# Mutations in a minibinder against a Micrococcales nucleotidyltransferase

The binder covered a patch of strands and loops on a nucleotidyltransferase from Micrococcales, where small nonpolar side chains and a tryptophan lay among glutamates and arginines. All structures and outcomes described here were computed predictions, not measurements.

Target sequence: MRRTVEPAEVWTGPSGAPERLVWRARRYRVSDTPTPLVGPADWWHPFDGHDVAPGRAPLAITGWRFQASADDGETHVFDVGHDGRHWQVFRVFD

Starting binder, 65 residues: PPPLTRKEKVVLIAAAAENNYPFVSEEQAERLVNRYFDEYGPDGPDVYDKALAFVRREAEKEAAQ

In silico complex, binder last:
Amino acid sequence: MRRTVEPAEVWTGPSGAPERLVWRARRYRVSDTPTPLVGPADWWHPFDGHDVAPGRAPLAITGWRFQASADDGETHVFDVGHDGRHWQVFRVFD
Amino acid sequence: PPPLTRKEKVVLIAAAAENNYPFVSEEQAERLVNRYFDEYGPDGPDVYDKALAFVRREAEKEAAQ
Repeated sequence: MRRTVEPAEVWTGPSGAPERLVWRARRYRVSDTPTPLVGPADWWHPFDGHDVAPGRAPLAITGWRFQASADDGETHVFDVGHDGRHWQVFRVFD
Repeated sequence: PPPLTRKEKVVLIAAAAENNYPFVSEEQAERLVNRYFDEYGPDGPDVYDKALAFVRREAEKEAAQ
């Protein structure tokens, strides 16, 4: 298992769940049912001023965990999320 | 992690073009990103957004032909 912050591109289906991934110049197809990752809705934004602390935001889907395979069979489990501009990979499991 | 190589940038930006512009094929997107990089280089601020915009413009021209 590896923690990282790396750019990626993710295709989602009608439910919003990932179906395909590009990471490190490799194309992967999702091979399981993605699991939503739940956390504070503003986890990307640091607390700023005297308003609400980040840990007080309502819970929301902040990303997804899924297994995905490349054409040559290379397979990982990925944690991904969208930071408001781009998709990122946060964890990679072998 | 090490910085993205040119190839990694091409695949990533091409994927973004395919995802954002349904009329663009994988082969077309990679060709156009490579063309952008040949002319302007693969580095610099906003290269991702600039290359993506170039792909959109050129693919629209090709679709109109």

Helix 1 of the binder supplied most of the starting interface, running from E8, against target R24 and A25, to N19, against target E9 and W11. The N-terminal loop rested on target E6 and P7, helix 2 reached target R27, and helix 3 met target R85 and H86. Each mutant was compared with the template, the best design up to that point. Residues belong to the binder unless marked as the target's.

## Helices 2 and 3

With the starting design as the baseline, E27D/Y48R raised predicted affinity. Y48 in helix 3 had rested against target H86. Arginine preserved that contact and added a salt bridge to target E9, its long chain offering both a packing surface and a positive tip. Position 27 in helix 2 made no stable contact as either acid. The new bridge was the likelier source of the gain, although neither mutation was tested alone. Both entered the template.

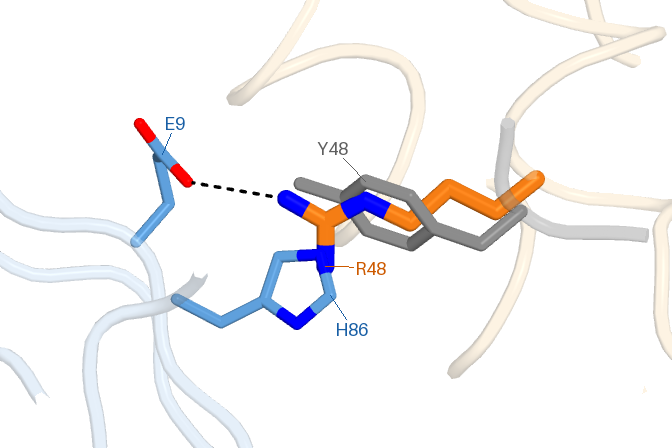
Y48R with target E9 and H86, showing the old side chain in gray, the new one in orange and target residues in blue. In every panel, a dashed line is a polar contact in that particular model; only those that persist from model to model count as bonds in the text.

## Helix 1 and the N-terminal loop

Per the model, K7Q/L12I probably lowered affinity sharply. K7 had only grazed target A25, and glutamine found no lasting partner. I12 lay against target P7, A8 and E9 as leucine had, but E8 lost its packing against target R24. Isoleucine branches close to the backbone and may have seated the helix differently, though the two mutations were not separated. The template was retained.

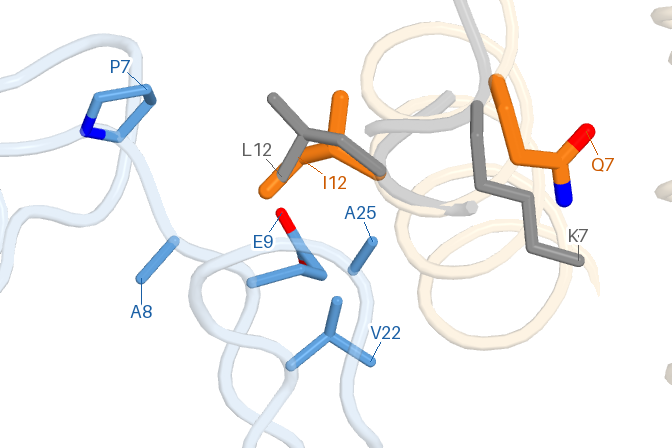
L12I and K7Q with target P7, A8, E9, V22 and A25.

Adding E8Y/L12F to the binder was expected to make binding much weaker. E8 had lain against target R24 and A25, and L12 against target P7, A8 and E9. With aromatic rings at both positions, the binder could not be placed reliably, so its new contacts were unknown. Removing an acid beside an arginine, or fitting rigid rings against these target loops, may have been responsible. Neither mutation was kept.

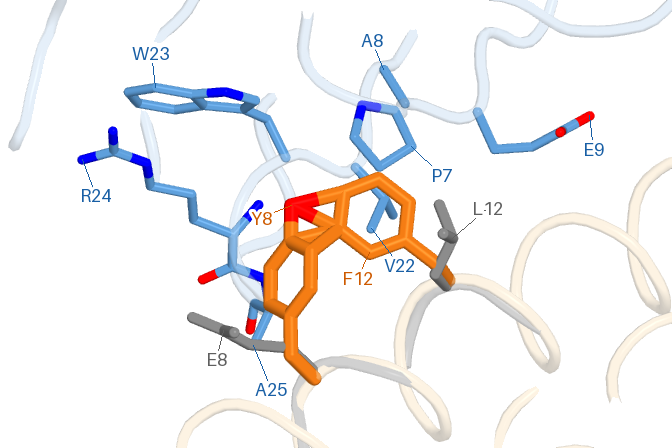
L12F and E8Y laid onto the template's pose, with target P7, A8, E9 and V22 through A25.

Once L4M/N19M was introduced, the modelled binder held the target far more loosely, and the pair was discarded. L4 had touched target P7. N19 had packed against target E9 and W11 while hydrogen bonding to that glutamate and to the backbone of target V10. The mutant had no dependable binding position. Methionine cannot reproduce an amide's hydrogen bonds, a plausible cause of the loss, although L4M may have contributed.

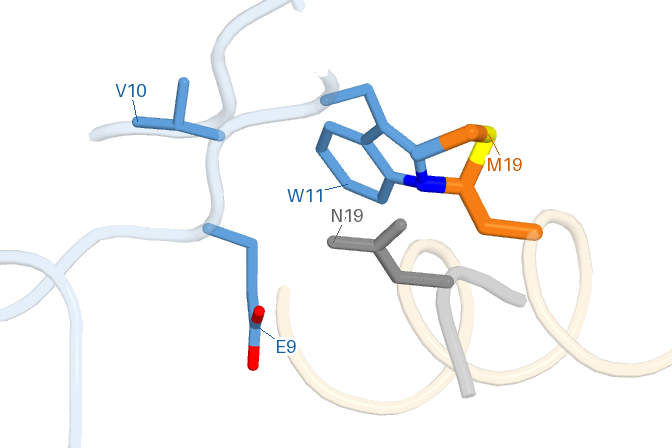
N19M with target E9, V10 and W11.

## Positions outside the main contact face

For Y21W, the model expected binding to rise substantially. Position 21, in the loop between helices 1 and 2, had no persistent contact with the target as either tyrosine or tryptophan, so direct contacts did not explain the gain. The larger ring may have steadied the arrangement of the two helices. Made alone, this mutation could be credited with the improvement, and it joined the template.

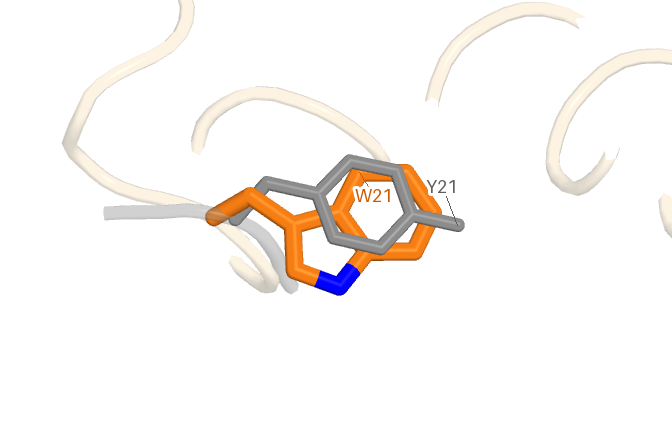
Y21W, with no target residue near enough to be drawn.

Relative to this template, K7E/N34E lowered predicted affinity. K7 in helix 1 had no stable partner, whereas E7 packed against target A25; position 34 in helix 2 stayed out of contact. Elsewhere, E18 gained packing against target W11 and E30 formed a salt bridge with target R27, while P1 lost its contact with target E6. The added contacts thus did not translate into a better design, and the mutant was set aside.

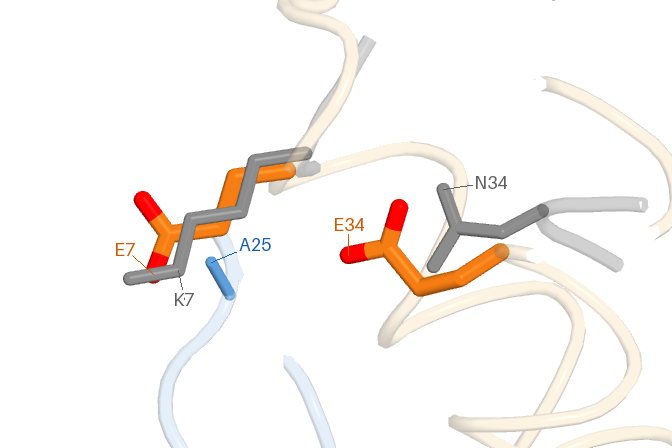
K7E and N34E with target A25.

## The contact face of helix 1 and its flanks

According to the model, A15S/E26K probably reduced affinity by a wide margin. A15 had nestled against target E9, W11 and V22, and E26 in helix 2 had packed and formed a salt bridge with target R27. No reliable complex emerged for the mutant. Serine would bring a hydroxyl into a largely nonpolar contact, and lysine would face a like charge, so either could have done the damage. The template was unchanged.

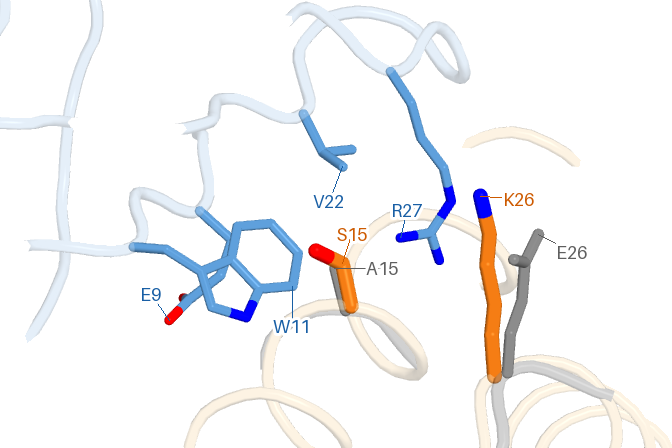
A15S and E26K superimposed on the template's pose, with target E9, W11, V22 and R27.

Adding L4Q/E8M was predicted to weaken binding greatly. In the current template, L4 touched target P7 and R24, and E8 made a salt bridge to target R24 besides packing against it and target A25. The mutant's placement was uncertain. It made a nonpolar contact polar and removed a neighbouring charge, which together may have loosened the hold around target R24. It was not carried forward.

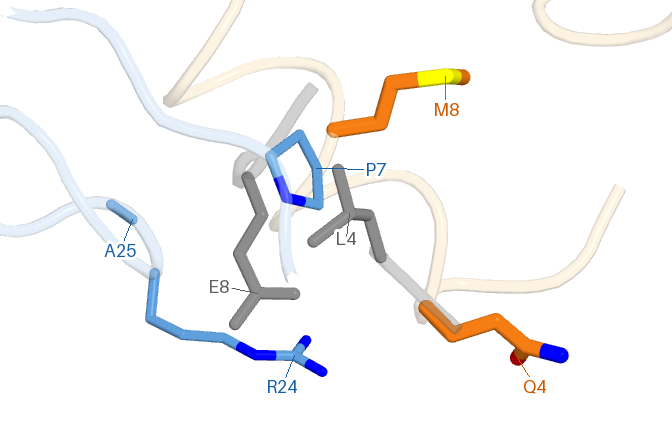
E8M and L4Q laid onto the template's pose, with target P7, R24 and A25.

With V11N/D46W in place, the binder was computed to bind far more loosely. V11 had packed against target A25, while the loop residue D46 had no regular partner. The model could not settle on a position for the mutant. Polar asparagine seemed a poor match for an alanine methyl group, but an indirect effect of W46 could not be excluded. Both mutations were dropped.

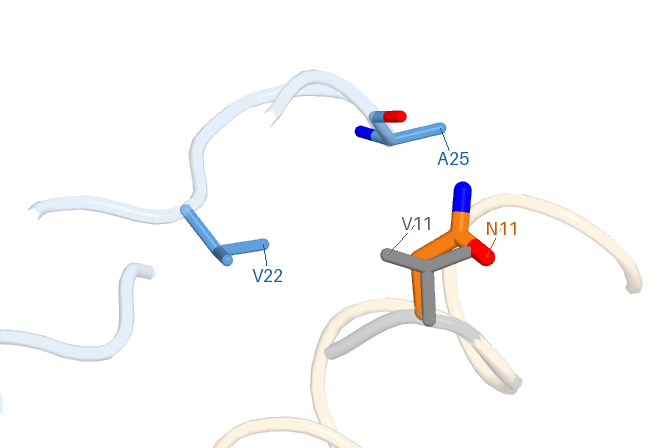
V11N overlaid on the template's pose, with target V22 and A25.

For E8Q/L12W, the model expected binding to hold at about the same level. Q8 still lay against target R24 but lost the salt bridge and the contact with target A25. W12 kept leucine's packing against target P7 and A8, reached target H86 and hydrogen bonded to the backbone of target A8, as an indole NH can. E30 also gained a salt bridge to target R27. These gains may have balanced the losses at position 8, and bulk at position 12 was evidently tolerable. With no net advantage, the template stayed.

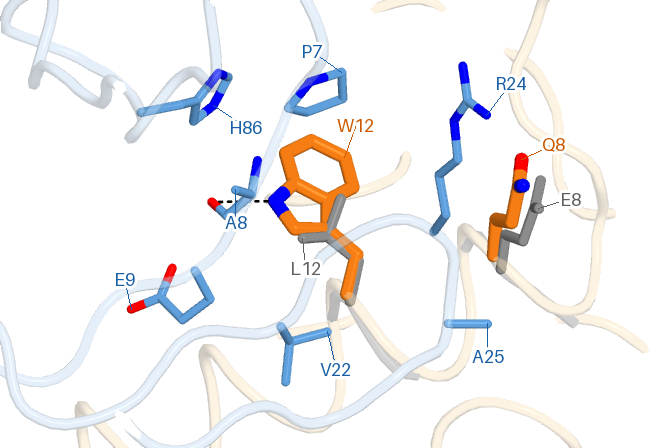
L12W and E8Q with target P7, A8, E9, V22, R24, A25 and H86.

Against the same baseline, P1L/L12G lowered predicted affinity steeply and was rejected. P1, at the start of the N-terminal loop, had rested on target E6, and L12 had covered target P7 and A8. No trustworthy contacts could be assigned afterwards. Glycine removes the packing side chain and tends to destabilize helices, which offered a likely explanation without clearing P1L.

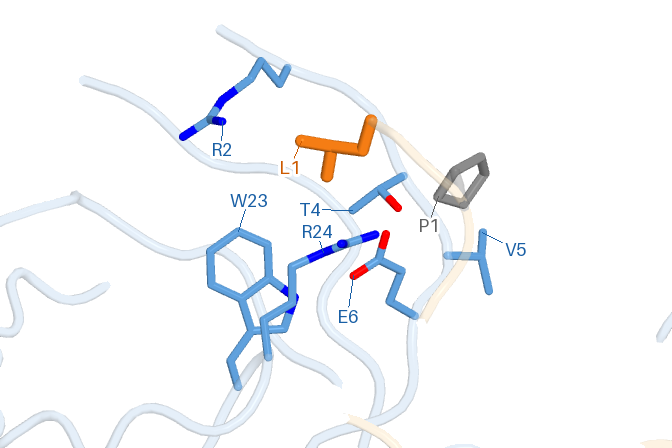
P1L with target R2, T4, V5, E6, W23 and R24.

Per the model, P1L/V11A probably cut affinity severely. The template had P1 against target E6 and V11 against target A25, whereas the mutant lacked a well-defined docking position. Alanine may have been too short to fill valine's place. Because P1L was shared with the previous mutant, it too was suspect, but it was never tested alone. Neither mutation was retained.

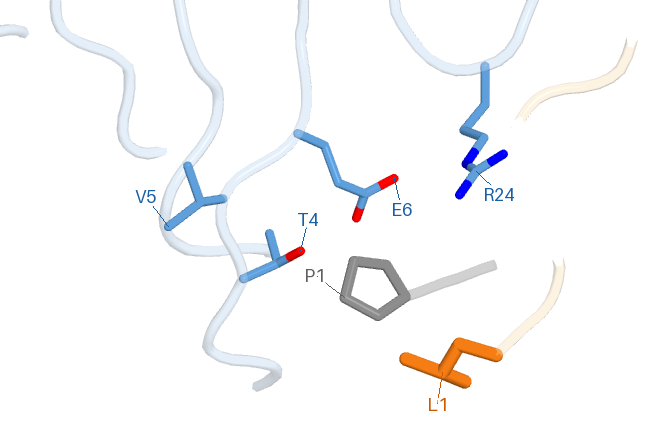
P1L laid onto the template's pose, with target T4, V5, E6 and R24.

Introducing P1D/E8W was expected to make binding much weaker. Neither P1's contact with target E6 nor E8's packing against target R24 and A25 could be followed in the unreliably placed mutant. Aspartate would put a negative charge near target E6, and tryptophan would replace the salt bridge to target R24 with a bulky ring. Either could have contributed, and the template stood.

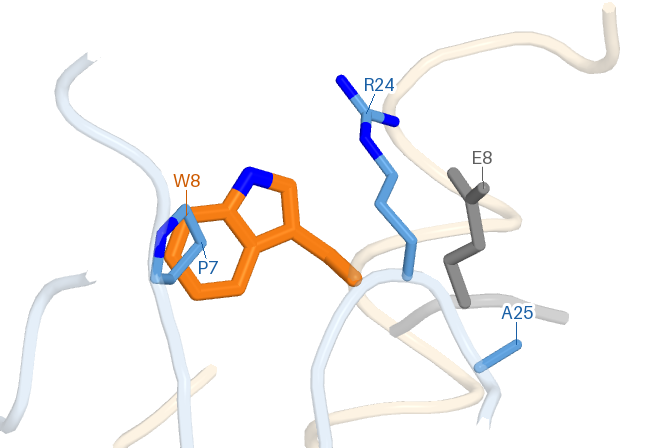
E8W superimposed on the template's pose, with target P7, R24 and A25.

## The periphery of helices 1 and 2

Once K7E was made alone, the modelled binder bound far more loosely, and the mutation was not kept. K7 had no lasting target contact and E7 only brushed target A25, so the contacts did not account for the size of the loss. K7E/N34E had fared less badly on the same template, suggesting that N34E partly offset the harm.

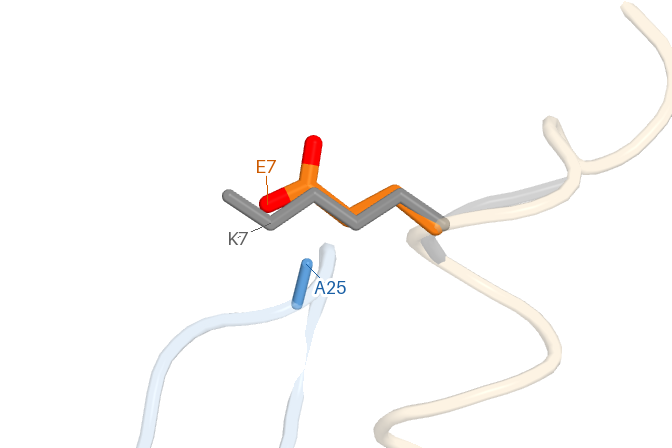
K7E with target A25.

For E39L/P42E, the model expected binding to rise. Neither position 39 in helix 2 nor position 42 in the following loop engaged the target consistently, before or after mutation. Elsewhere, the backbone of P3 gained a hydrogen bond to target R24. The pair may have adjusted the binder's own packing and thereby the position of its N-terminal loop, but their separate roles were unresolved. Both entered the template.

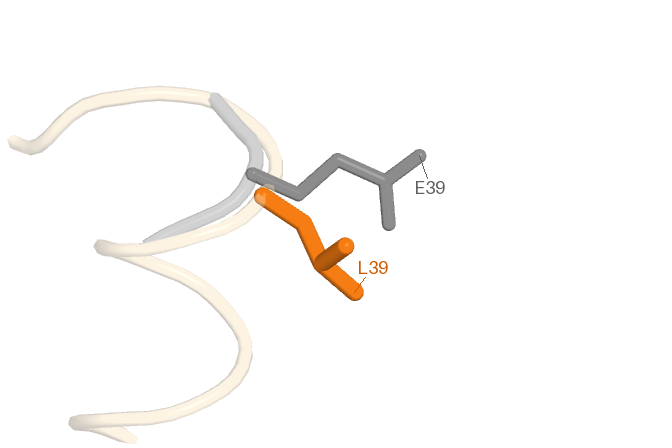
E39L, with no target residue close enough to be shown.

## Contact positions in helices 1 and 3

With the updated template as the baseline, V11I/N19Y greatly lowered predicted affinity. V11 had met target A25, and N19 had hydrogen bonded to target E9 and the backbone of target V10 while lying against target W11. The mutant could not be docked with confidence. Isoleucine was a modest enlargement, whereas tyrosine could hardly match the geometry of a short amide, making N19Y the likelier cause. The pair was discarded.

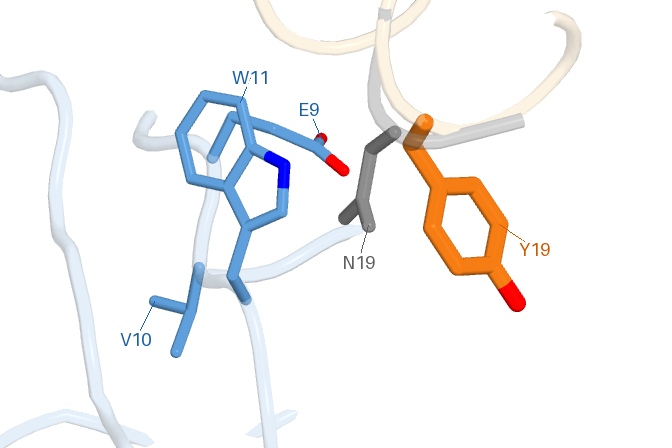
N19Y laid onto the template's pose, with target E9, V10 and W11.

The model indicated that V11Y/D49H probably lowered affinity a great deal. V11 had packed against target A25, and D49 in helix 3 had formed a salt bridge with target R85; the new contacts could not be established. Tyrosine may have crowded valine's site, and histidine lacks the negative charge that paired with the arginine. The template was retained.

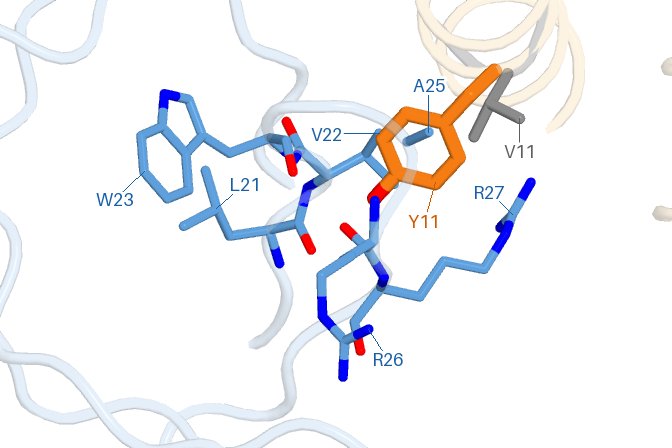
V11Y overlaid on the template's pose, with target L21, V22, W23, A25, R26 and R27.

Adding E8P/D49S was predicted to make binding far weaker. E8 and D49 had formed salt bridges with target R24 and R85, respectively, and the mutant had no credible bound arrangement. Both charges were removed, and proline, which lacks a backbone NH, may also have disturbed helix 1. Neither mutation was adopted.

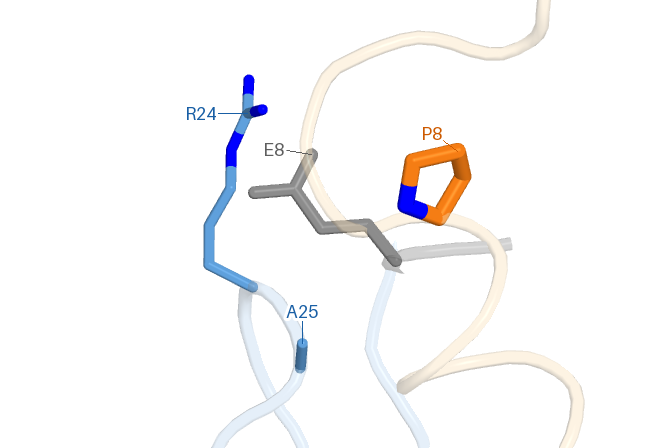
E8P laid onto the template's pose, with target R24 and A25.

## The whole interface

The best design carried Y21W/E27D/E39L/P42E/Y48R. It was predicted to bind far better than the starting design, and its interface was modelled with confidence.

Final binder sequence: PPPLTRKEKVVLIAAAAENNWPFVSEDQAERLVNRYFDLYGEDGPDVRDKALAFVRREAEKEAAQ

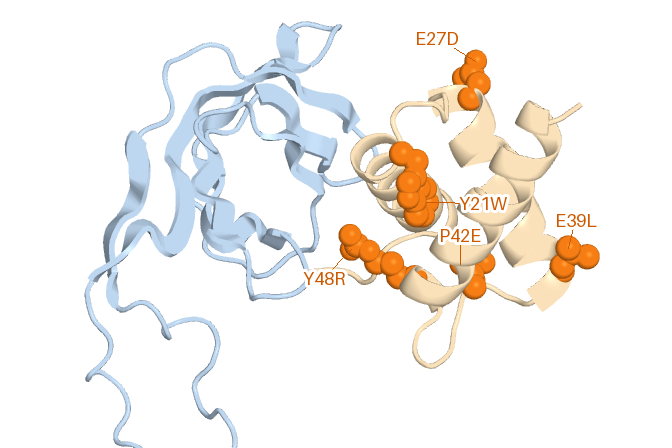
The final complex, with the target in pale blue, the binder in pale orange and side chains that differ from the start as orange spheres.

The predictions favored a helix 1 with compact nonpolar side chains along its contact face: V11 against target A25, A15 against target W11 and V22, and A16 against target E9. Position 12 suited leucine over target P7 and A8, with tryptophan tolerated alongside E8Q. Position 19 suited a short amide able to hydrogen bond to target E9 and the backbone of target V10.

Around that face, the favored design matched the target's charges: E8 with target R24; E18, E26 and E30 with target R27; D49 with target R85; and R48 with target E9. Its N-terminal loop laid P1 and L4 against the target and offered the backbones of P2 and P3 to target R24. Away from the interface, the predictions favored W21 and the L39/E42 pair.

They disfavored K7E and, with less certainty because the mutations came in pairs, replacing P1, L4, V11 or N19, making position 15 polar, placing isoleucine, phenylalanine or glycine at position 12, and removing an acid opposite a target arginine without compensating contacts.